Editing a minibinder against ribosome maturation factor RimM

The target was the bacterial ribosome maturation factor RimM.

Target sequence: MQHSDCFQLGYIAKLHGYKGEVSLFLDVTNPEDYRTLDAFFIDINGQLTPFFVKSFVLKNKGFAAVKLEGVDSENDAKVILRKSCYLPISILPELDDKHFYDHEIIGFKLIDTRFGETGIIEQVIDNSVNPLLLVMNGDKEILIPFIDGLVQKVDRKAKTLHVTSPEGLIEMYMG

Starting binder sequence: SPNMTPFEIAANLYLESLAIIKENPGRKREVLRKFSEKKDELGKEYPGHRAVFEEVLRRLRRKLQ

Backbone model:
């Protein structure tokens, strides 16, 4: 399993006690989707090393108390402290027709209810009150804000994102 | 590392099989058959850990229900 086949689940944040229990930070959209997590990779010096989960208790703010098979002492746990944790991309839970992960829609075709086929989603731009979709159509860069009611459907089979953008917005960028 | 423990080998086989089946659901039967064959091979290589590999196949089946 290569890093390119995986997404980062999170990282080992803390050690607990002397018997190898650790705190896992789940850097994911919905930590509740991982309540039945039973195995994952830890990146140890560039190698994705797989571990079975013996126990998993989800806590507040995306942390979980985790006991791993083969991590039974403080010294064992120190080896994995602050290491990044990974899962295969194909294991990632599917969201419903109106919700998606940011990375999921990169490369999707954007289809607007009024304008039609608009372009290919290049990026989700973070760091605003409303995130922006960067949509490429040739050399045109179209920025569409994530407003309430924007997303009508996520079609994962067709790899299309159906939206209703503000009237005239797309036309403004298309010139 | 090339020197994975029997537990790490079992966890790797589990994660790889699960990933394939999630990506290609129509291959579930094939992947489970290959897993069972590999389990038997690993049980011969690591006879003290045969139960580990049997448990991993059971976990994989349960996860796919």
């Amino acid at each position: 399993m290569q890093h390119s086949d995986c997404f980062q689940l999170g990282y080992i944040a803390k050690l607990h006690g002397y018997k190898g229990e650790v705190s896992l930070f789940l850097d994911v959209t919905n930590p509740e989707d991982y309540r039945t997590l039973d195995a994952f990779f830890i990146d140890i010096n560039g190698q994705l090393t797989p571990f079975f989960v013996k126990s998993f208790v989800l806590k507040n703010k995306g942390f979980a108390a985790v006991k791993l098979e083969g991590v039974d002492s403080e010294n064992d746990a120190k080896v994995i402290l602050r290491k990044s944790c990974y899962l295969p991309i194909s294991i990632l839970p599917e969201l419903d027709d109106k919700h998606f992960y940011d990375h999921e829609i990169i490369g999707f075709k954007l289809i607007d209810t009024r304008f039609g086929e608009t372009g290919i989603i290049e990026q989700v731009i973070d760091n605003s009150v409303n995130p922006l979709l960067l949509v490429m159509n040739g050399d045109k860069e179209i920025l569409i804000p994530f407003i309430d009611g924007l997303v009508q459907k996520v079609d994962r089979k067709a790899k299309t994102l159906h939206v209703t953008s503000p009237e005239g917005l797309i036309e403004m960028y298309m010139g | 590392s090339p020197n994975m423990t029997p537990f790490e080998i079992a966890a790797n086989l589990y994660l790889e099989s699960l990933a394939i089946i999630k990506e290609n659901p129509g291959r579930k039967r094939e992947v489970l058959r290959k897993f069972s064959e590999k389990k038997d091979e690993l049980g011969k290589e690591y006879p003290g850990h045969r139960a580990v590999f049997e448990e991993v196949l059971r976990r994989l089946r349960r996860k796919l229900q």

Every structure and binding outcome described here was computed, and none was measured in an experiment.

The first mutant changed E to Q at position 16, in the first helix of a starting binder that had no reliably predicted placement on RimM. Basically, the edit left predicted binding where it was. The mutant had no dependable placement either, so removing this negative charge seemed insufficient to settle the interface. The starting design remained the incumbent, the best design so far.

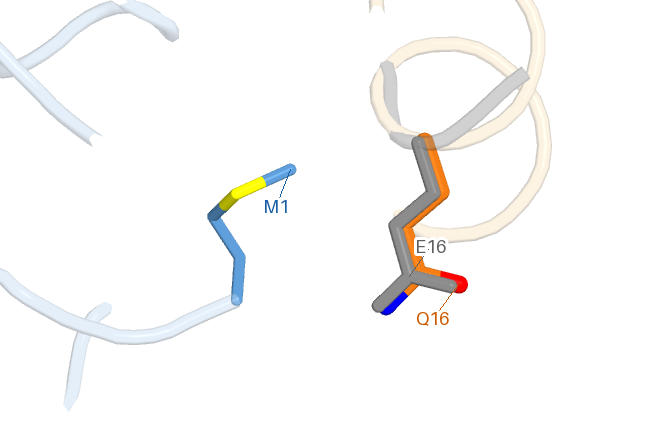
E to Q at position 16 is shown with target M1, with the old side chain gray, the new one orange and target residues blue. The close-ups each come from a single predicted structure, whose polar contacts are dashed; the text counts only contacts that most of the models share.

Next came K to M at position 63, in the third helix, where the lysine had no trustworthy contacts to report. The model suggested that this edit hindered recognition of the target. The placement stayed uncertain, so contacts could not explain the decline, and K63 was retained.

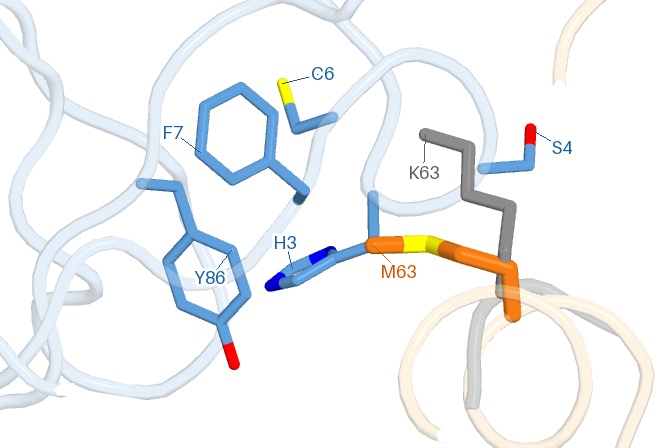
K to M at position 63 is shown with target H3, S4, C6, F7 and Y86, with the old binder laid onto the new pose.

Another mutant changed E to Q at position 8, a first-helix glutamate whose partners were likewise unresolved. For predicted binding, this edit was highly beneficial. The binder now took up a defined position, with its Q8 resting against target T49 and P50. A neutral amide probably suited this strand better than a carboxylate, which is costly to withdraw from water. This mutant became the incumbent.

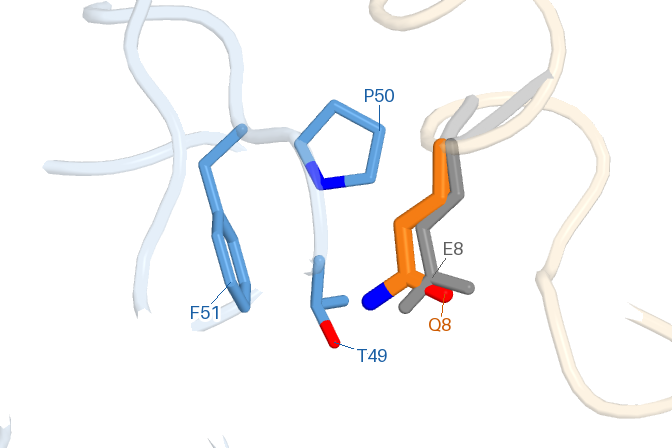
E to Q at position 8 is shown with target T49, P50 and F51.

The edit Q to A at position 8 then replaced the glutamine lying against target T49 and P50. With it, the binder was predicted to grip the target far worse. The defined placement vanished, suggesting that losing the charge was only part of the story and that the position needed more than a methyl group. Q8 stayed.

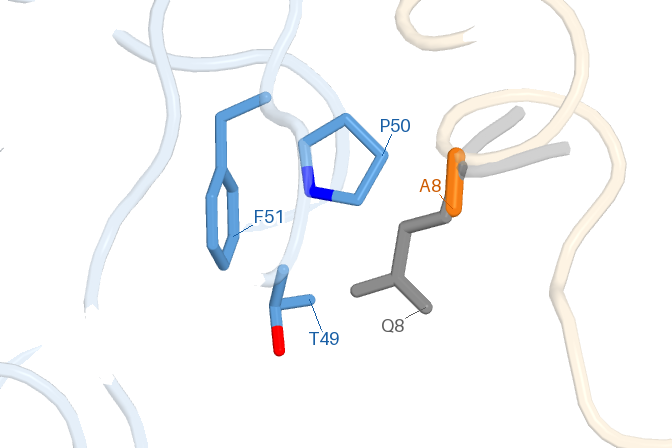
Q to A at position 8 is shown with target T49, P50 and F51.

The next mutant changed M to W at position 4, a loop residue that touched target P50. Versus the incumbent, it was predicted to bind far better. Binder W4 covered both target T49 and P50, while binder Q8 gave up its contact with T49. The broad, rigid indole ring plausibly covered this patch better than flexible methionine did. W4 joined Q8 in the new incumbent.

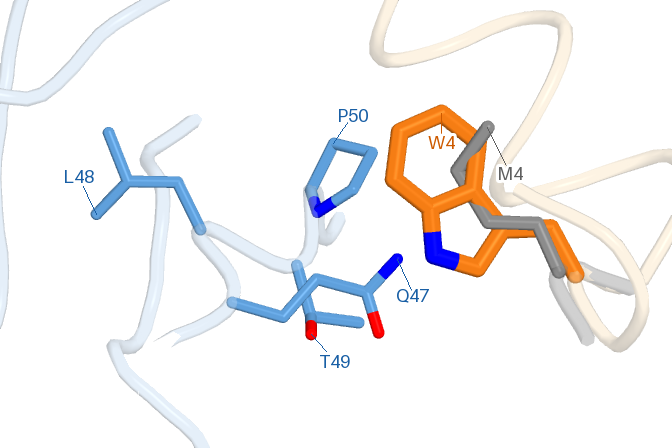
M to W at position 4 is shown with target Q47, L48, T49 and P50.

In that background, Q to L at position 8 replaced a glutamine that leaned on target P50. Given this edit, the mutant was expected to fall far short of the incumbent in binding. Leucine reached target T49, P50 and F51, but binder A10 lost touch with target F52. Its bulky forked tip may have disturbed the seating of the helix, a reminder that wider contact need not mean a better fit. The edit was dropped.

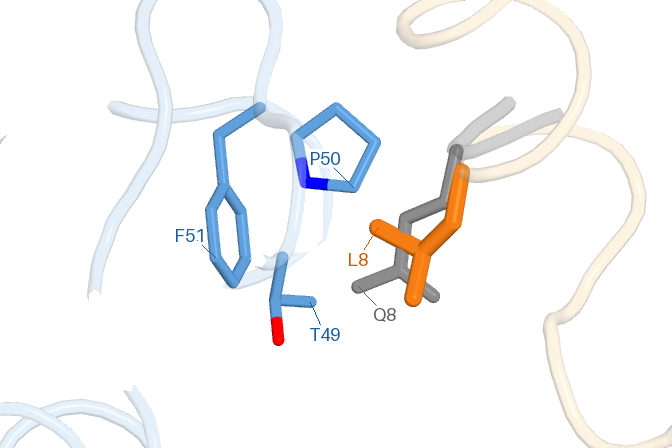
Q to L at position 8 is shown with target T49, P50 and F51.

The edit N to V at position 12 altered a first-helix asparagine that also lay against target P50. Basically, it pushed predicted binding downward. Valine touched target F41 and P50, and the binder shifted. Binder R59 gained a salt bridge to target D38 and a hydrogen bond to the backbone of target V53. However, binder A10 and Y14 left target F52, and binder E16 lost its hydrogen bond to the backbone of target M1. Those first-helix losses apparently outweighed the gains, and N12 was kept.

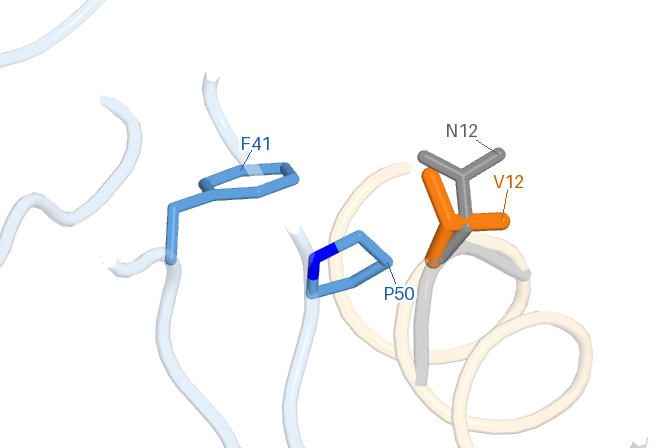
N to V at position 12 is shown with target F41 and P50, with the old binder laid onto the new pose.

Further along that helix, A to R at position 19 replaced an alanine that sat against target P88 and made a backbone hydrogen bond to target S90. The model suggested that this edit impaired recognition. Arginine lost both interactions and touched target M1 instead. Binder E23 and R59 gained contacts, but binder W4 left target T49, and binder A10 and Y14 left target F52. The long side chain probably could not fit where alanine had, and A19 remained.

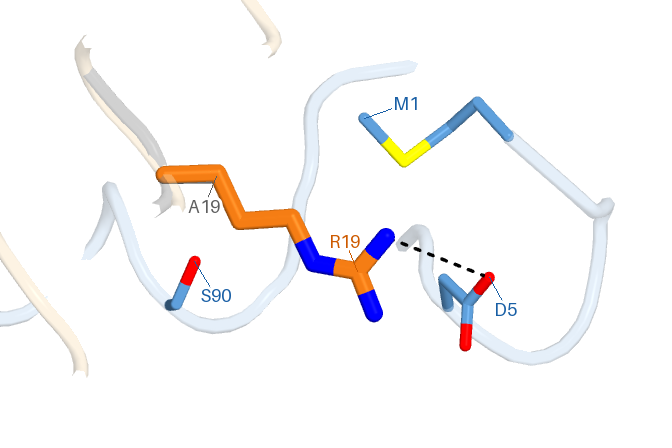
A to R at position 19 is shown with target M1, D5 and S90, with the old binder laid onto the new pose.

The following mutant changed A to F at position 10, a first-helix residue in contact with target F52. For predicted binding, the edit was harmful. The new ring found no stable partner, and binder E16 lost its hydrogen bond to target M1, although binder L15, E23 and R59 picked up contacts. The helix may have pointed the ring in a direction unsuited to aromatic stacking. The incumbent stood.

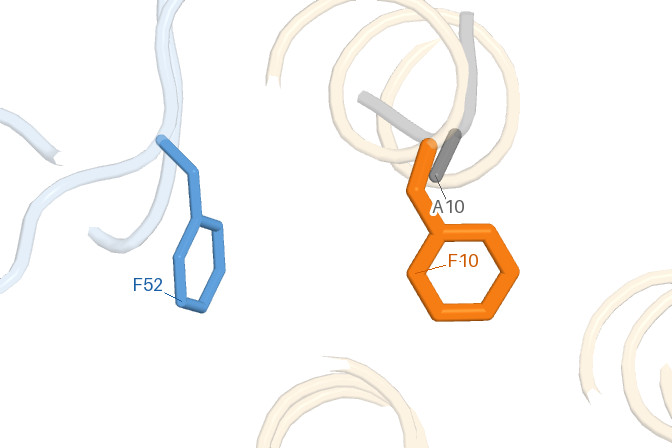
A to F at position 10 is shown with target F52.

Next door, A to V at position 11 replaced an alanine lying against target P50, F51 and F52. With this edit, the modelled grip on the target was far worse. Valine touched the same residues, but binder Q8 lost target P50 and binder A10 lost target F52. New contacts from binder F7 to target F52 and from binder R59 to target E69, the latter a salt bridge, did not compensate. The extra methyl groups likely wedged the helix away from the strand. A11 stayed.

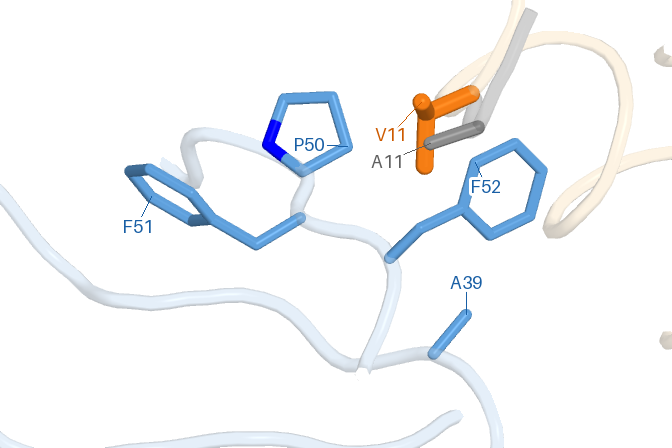
A to V at position 11 is shown with target A39, P50, F51 and F52.

The edit E to S at position 23 shortened a first-helix glutamate that only grazed target S90. Versus the incumbent, the mutant was predicted to bind about equally well. Serine also just brushed that residue, suggesting a peripheral position where neither side chain contributed much. E23 was retained.

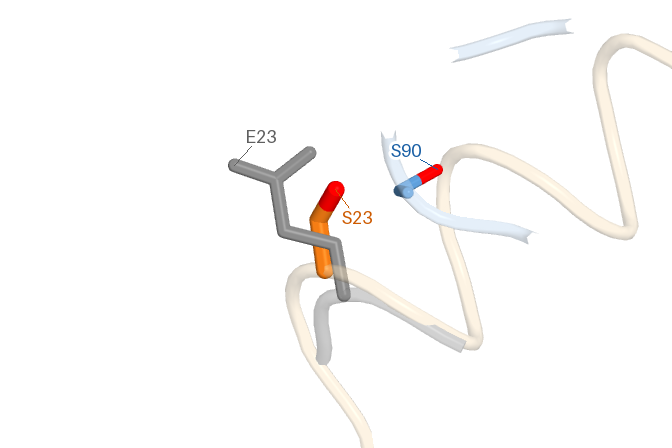
E to S at position 23 is shown with target S90.

In the third helix, V to A at position 56 replaced a valine resting on target F52. Given this edit, the mutant was expected to surpass the incumbent in binding. Alanine kept that contact, and binder R59 gained a hydrogen bond to the backbone of target D38, although binder A10 parted from target F52. The smaller side chain may have let the third helix settle closer. A56 was carried forward with W4 and Q8.

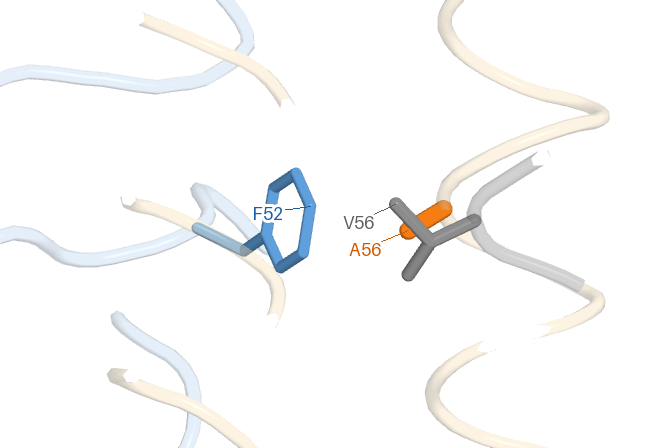
V to A at position 56 is shown with target F52.

The next edit was Q to V at position 8, where the incumbent's glutamine now touched both target T49 and P50. Basically, it moved predicted binding neither up nor down. Valine kept these contacts and added target F51. Binder W4 moved from target T49 and P50 to I44, F51 and G70, while binder A19 lost target P88. Being larger than alanine and shorter than leucine, valine perhaps allowed a different arrangement of similar value. Q8 remained.

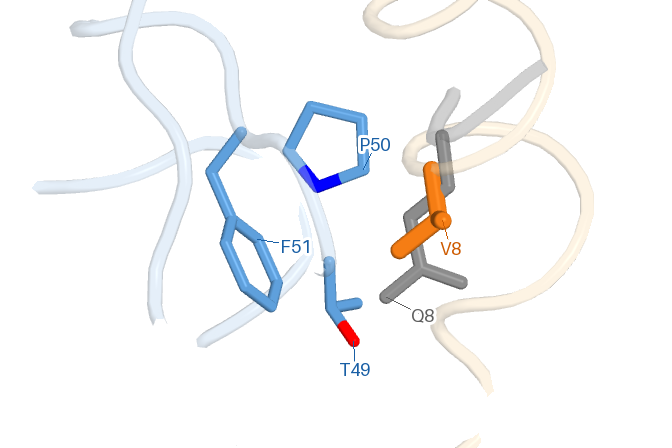
Q to V at position 8 is shown with target T49, P50 and F51.

The edit A to V at position 11 was then made in the A56 background, where binder A11 still met target P50, F51 and F52. The model suggested that it greatly hindered recognition. Valine kept those partners and binder K63 reached target D38, but binder W4 lost target T49 and binder R59 lost its hydrogen bond to the target D38 backbone. A large penalty in both backgrounds pointed to a space too tight for valine, and the edit was discarded.

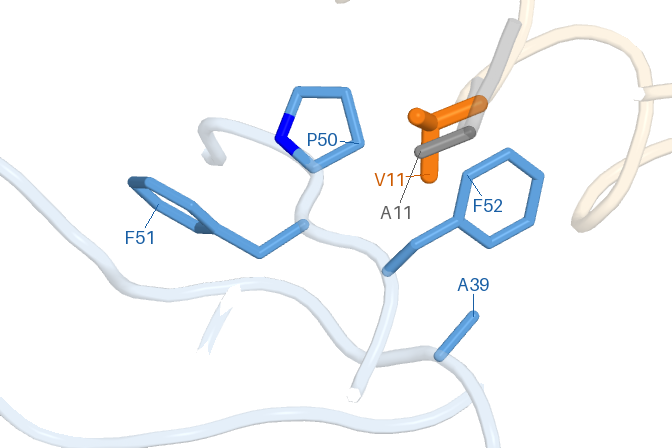
A to V at position 11 is shown with target A39, P50, F51 and F52.

Another mutant changed A to L at position 19, the alanine that touched target P88 and made a backbone hydrogen bond to target S90. For predicted binding, this edit was detrimental. Like arginine, leucine traded those interactions for contact with target M1. Binder F7 reached target G70 and binder E23 hydrogen-bonded to target S90, but binder K22 left S90 and binder K63 lost its bond to the target T36 backbone. Since charged and nonpolar replacements both fared worse, size was the likely cause. A19 was kept.

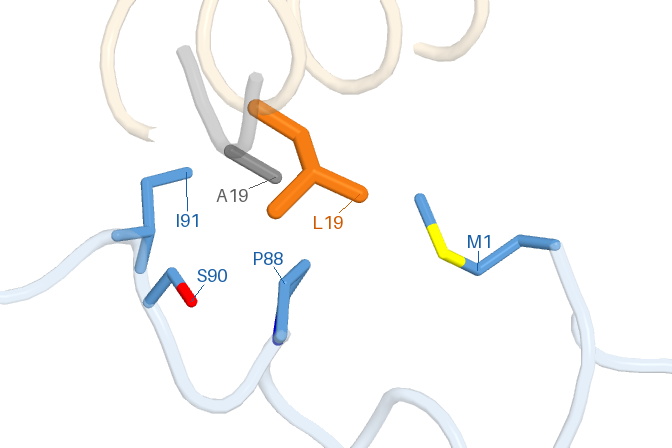
A to L at position 19 is shown with target M1, P88, S90 and I91.

The edit L to F at position 18 replaced a first-helix leucine lying against target I91. With it, the binder was predicted to grip the target about the same. Phenylalanine met the same partner, and binder A10 regained target F52. Either hydrophobic side chain seemed adequate here, and L18 stayed.

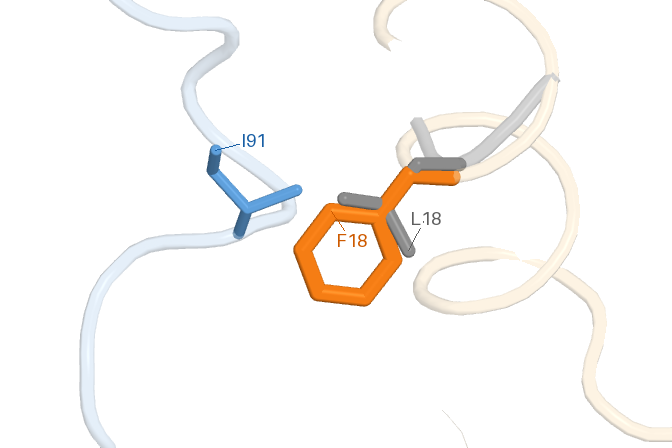
L to F at position 18 is shown with target I91.

The best design overall combined M to W at position 4, E to Q at position 8 and V to A at position 56. It had a confidently modelled interface and was predicted to bind far better than the start.

Final binder sequence: SPNWTPFQIAANLYLESLAIIKENPGRKREVLRKFSEKKDELGKEYPGHRAVFEEALRRLRRKLQ

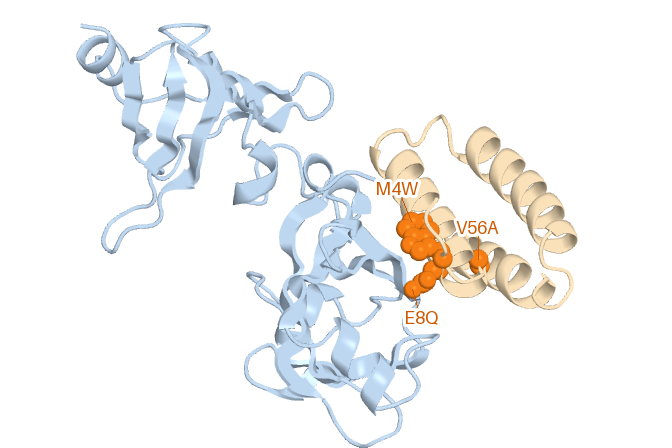
The whole final complex is shown with the target pale blue, the binder pale orange and the side chains that differ from the start as orange spheres.

The predictions favored a binder whose first helix lay closely along the RimM strand from T49 to F52. On the binder, that meant a broad aromatic side chain at position 4, a neutral one of suitable shape at position 8 (glutamine or valine), and asparagine over valine at position 12. Alanine was preferred at binder positions 11, 19 and 56, where close approach seemed to matter, while position 18 accepted leucine or phenylalanine against target I91.

In the final model, binder Y14 and L15 also covered the target stretch from D38 to F41, and binder E16, R59 and K63 hydrogen-bonded to the backbone of target loops, though their separate contributions to that interface were not isolated. The predictions argued against glutamate, alanine or leucine at binder position 8, methionine at position 63, and added bulk at positions 10, 19 and especially 11.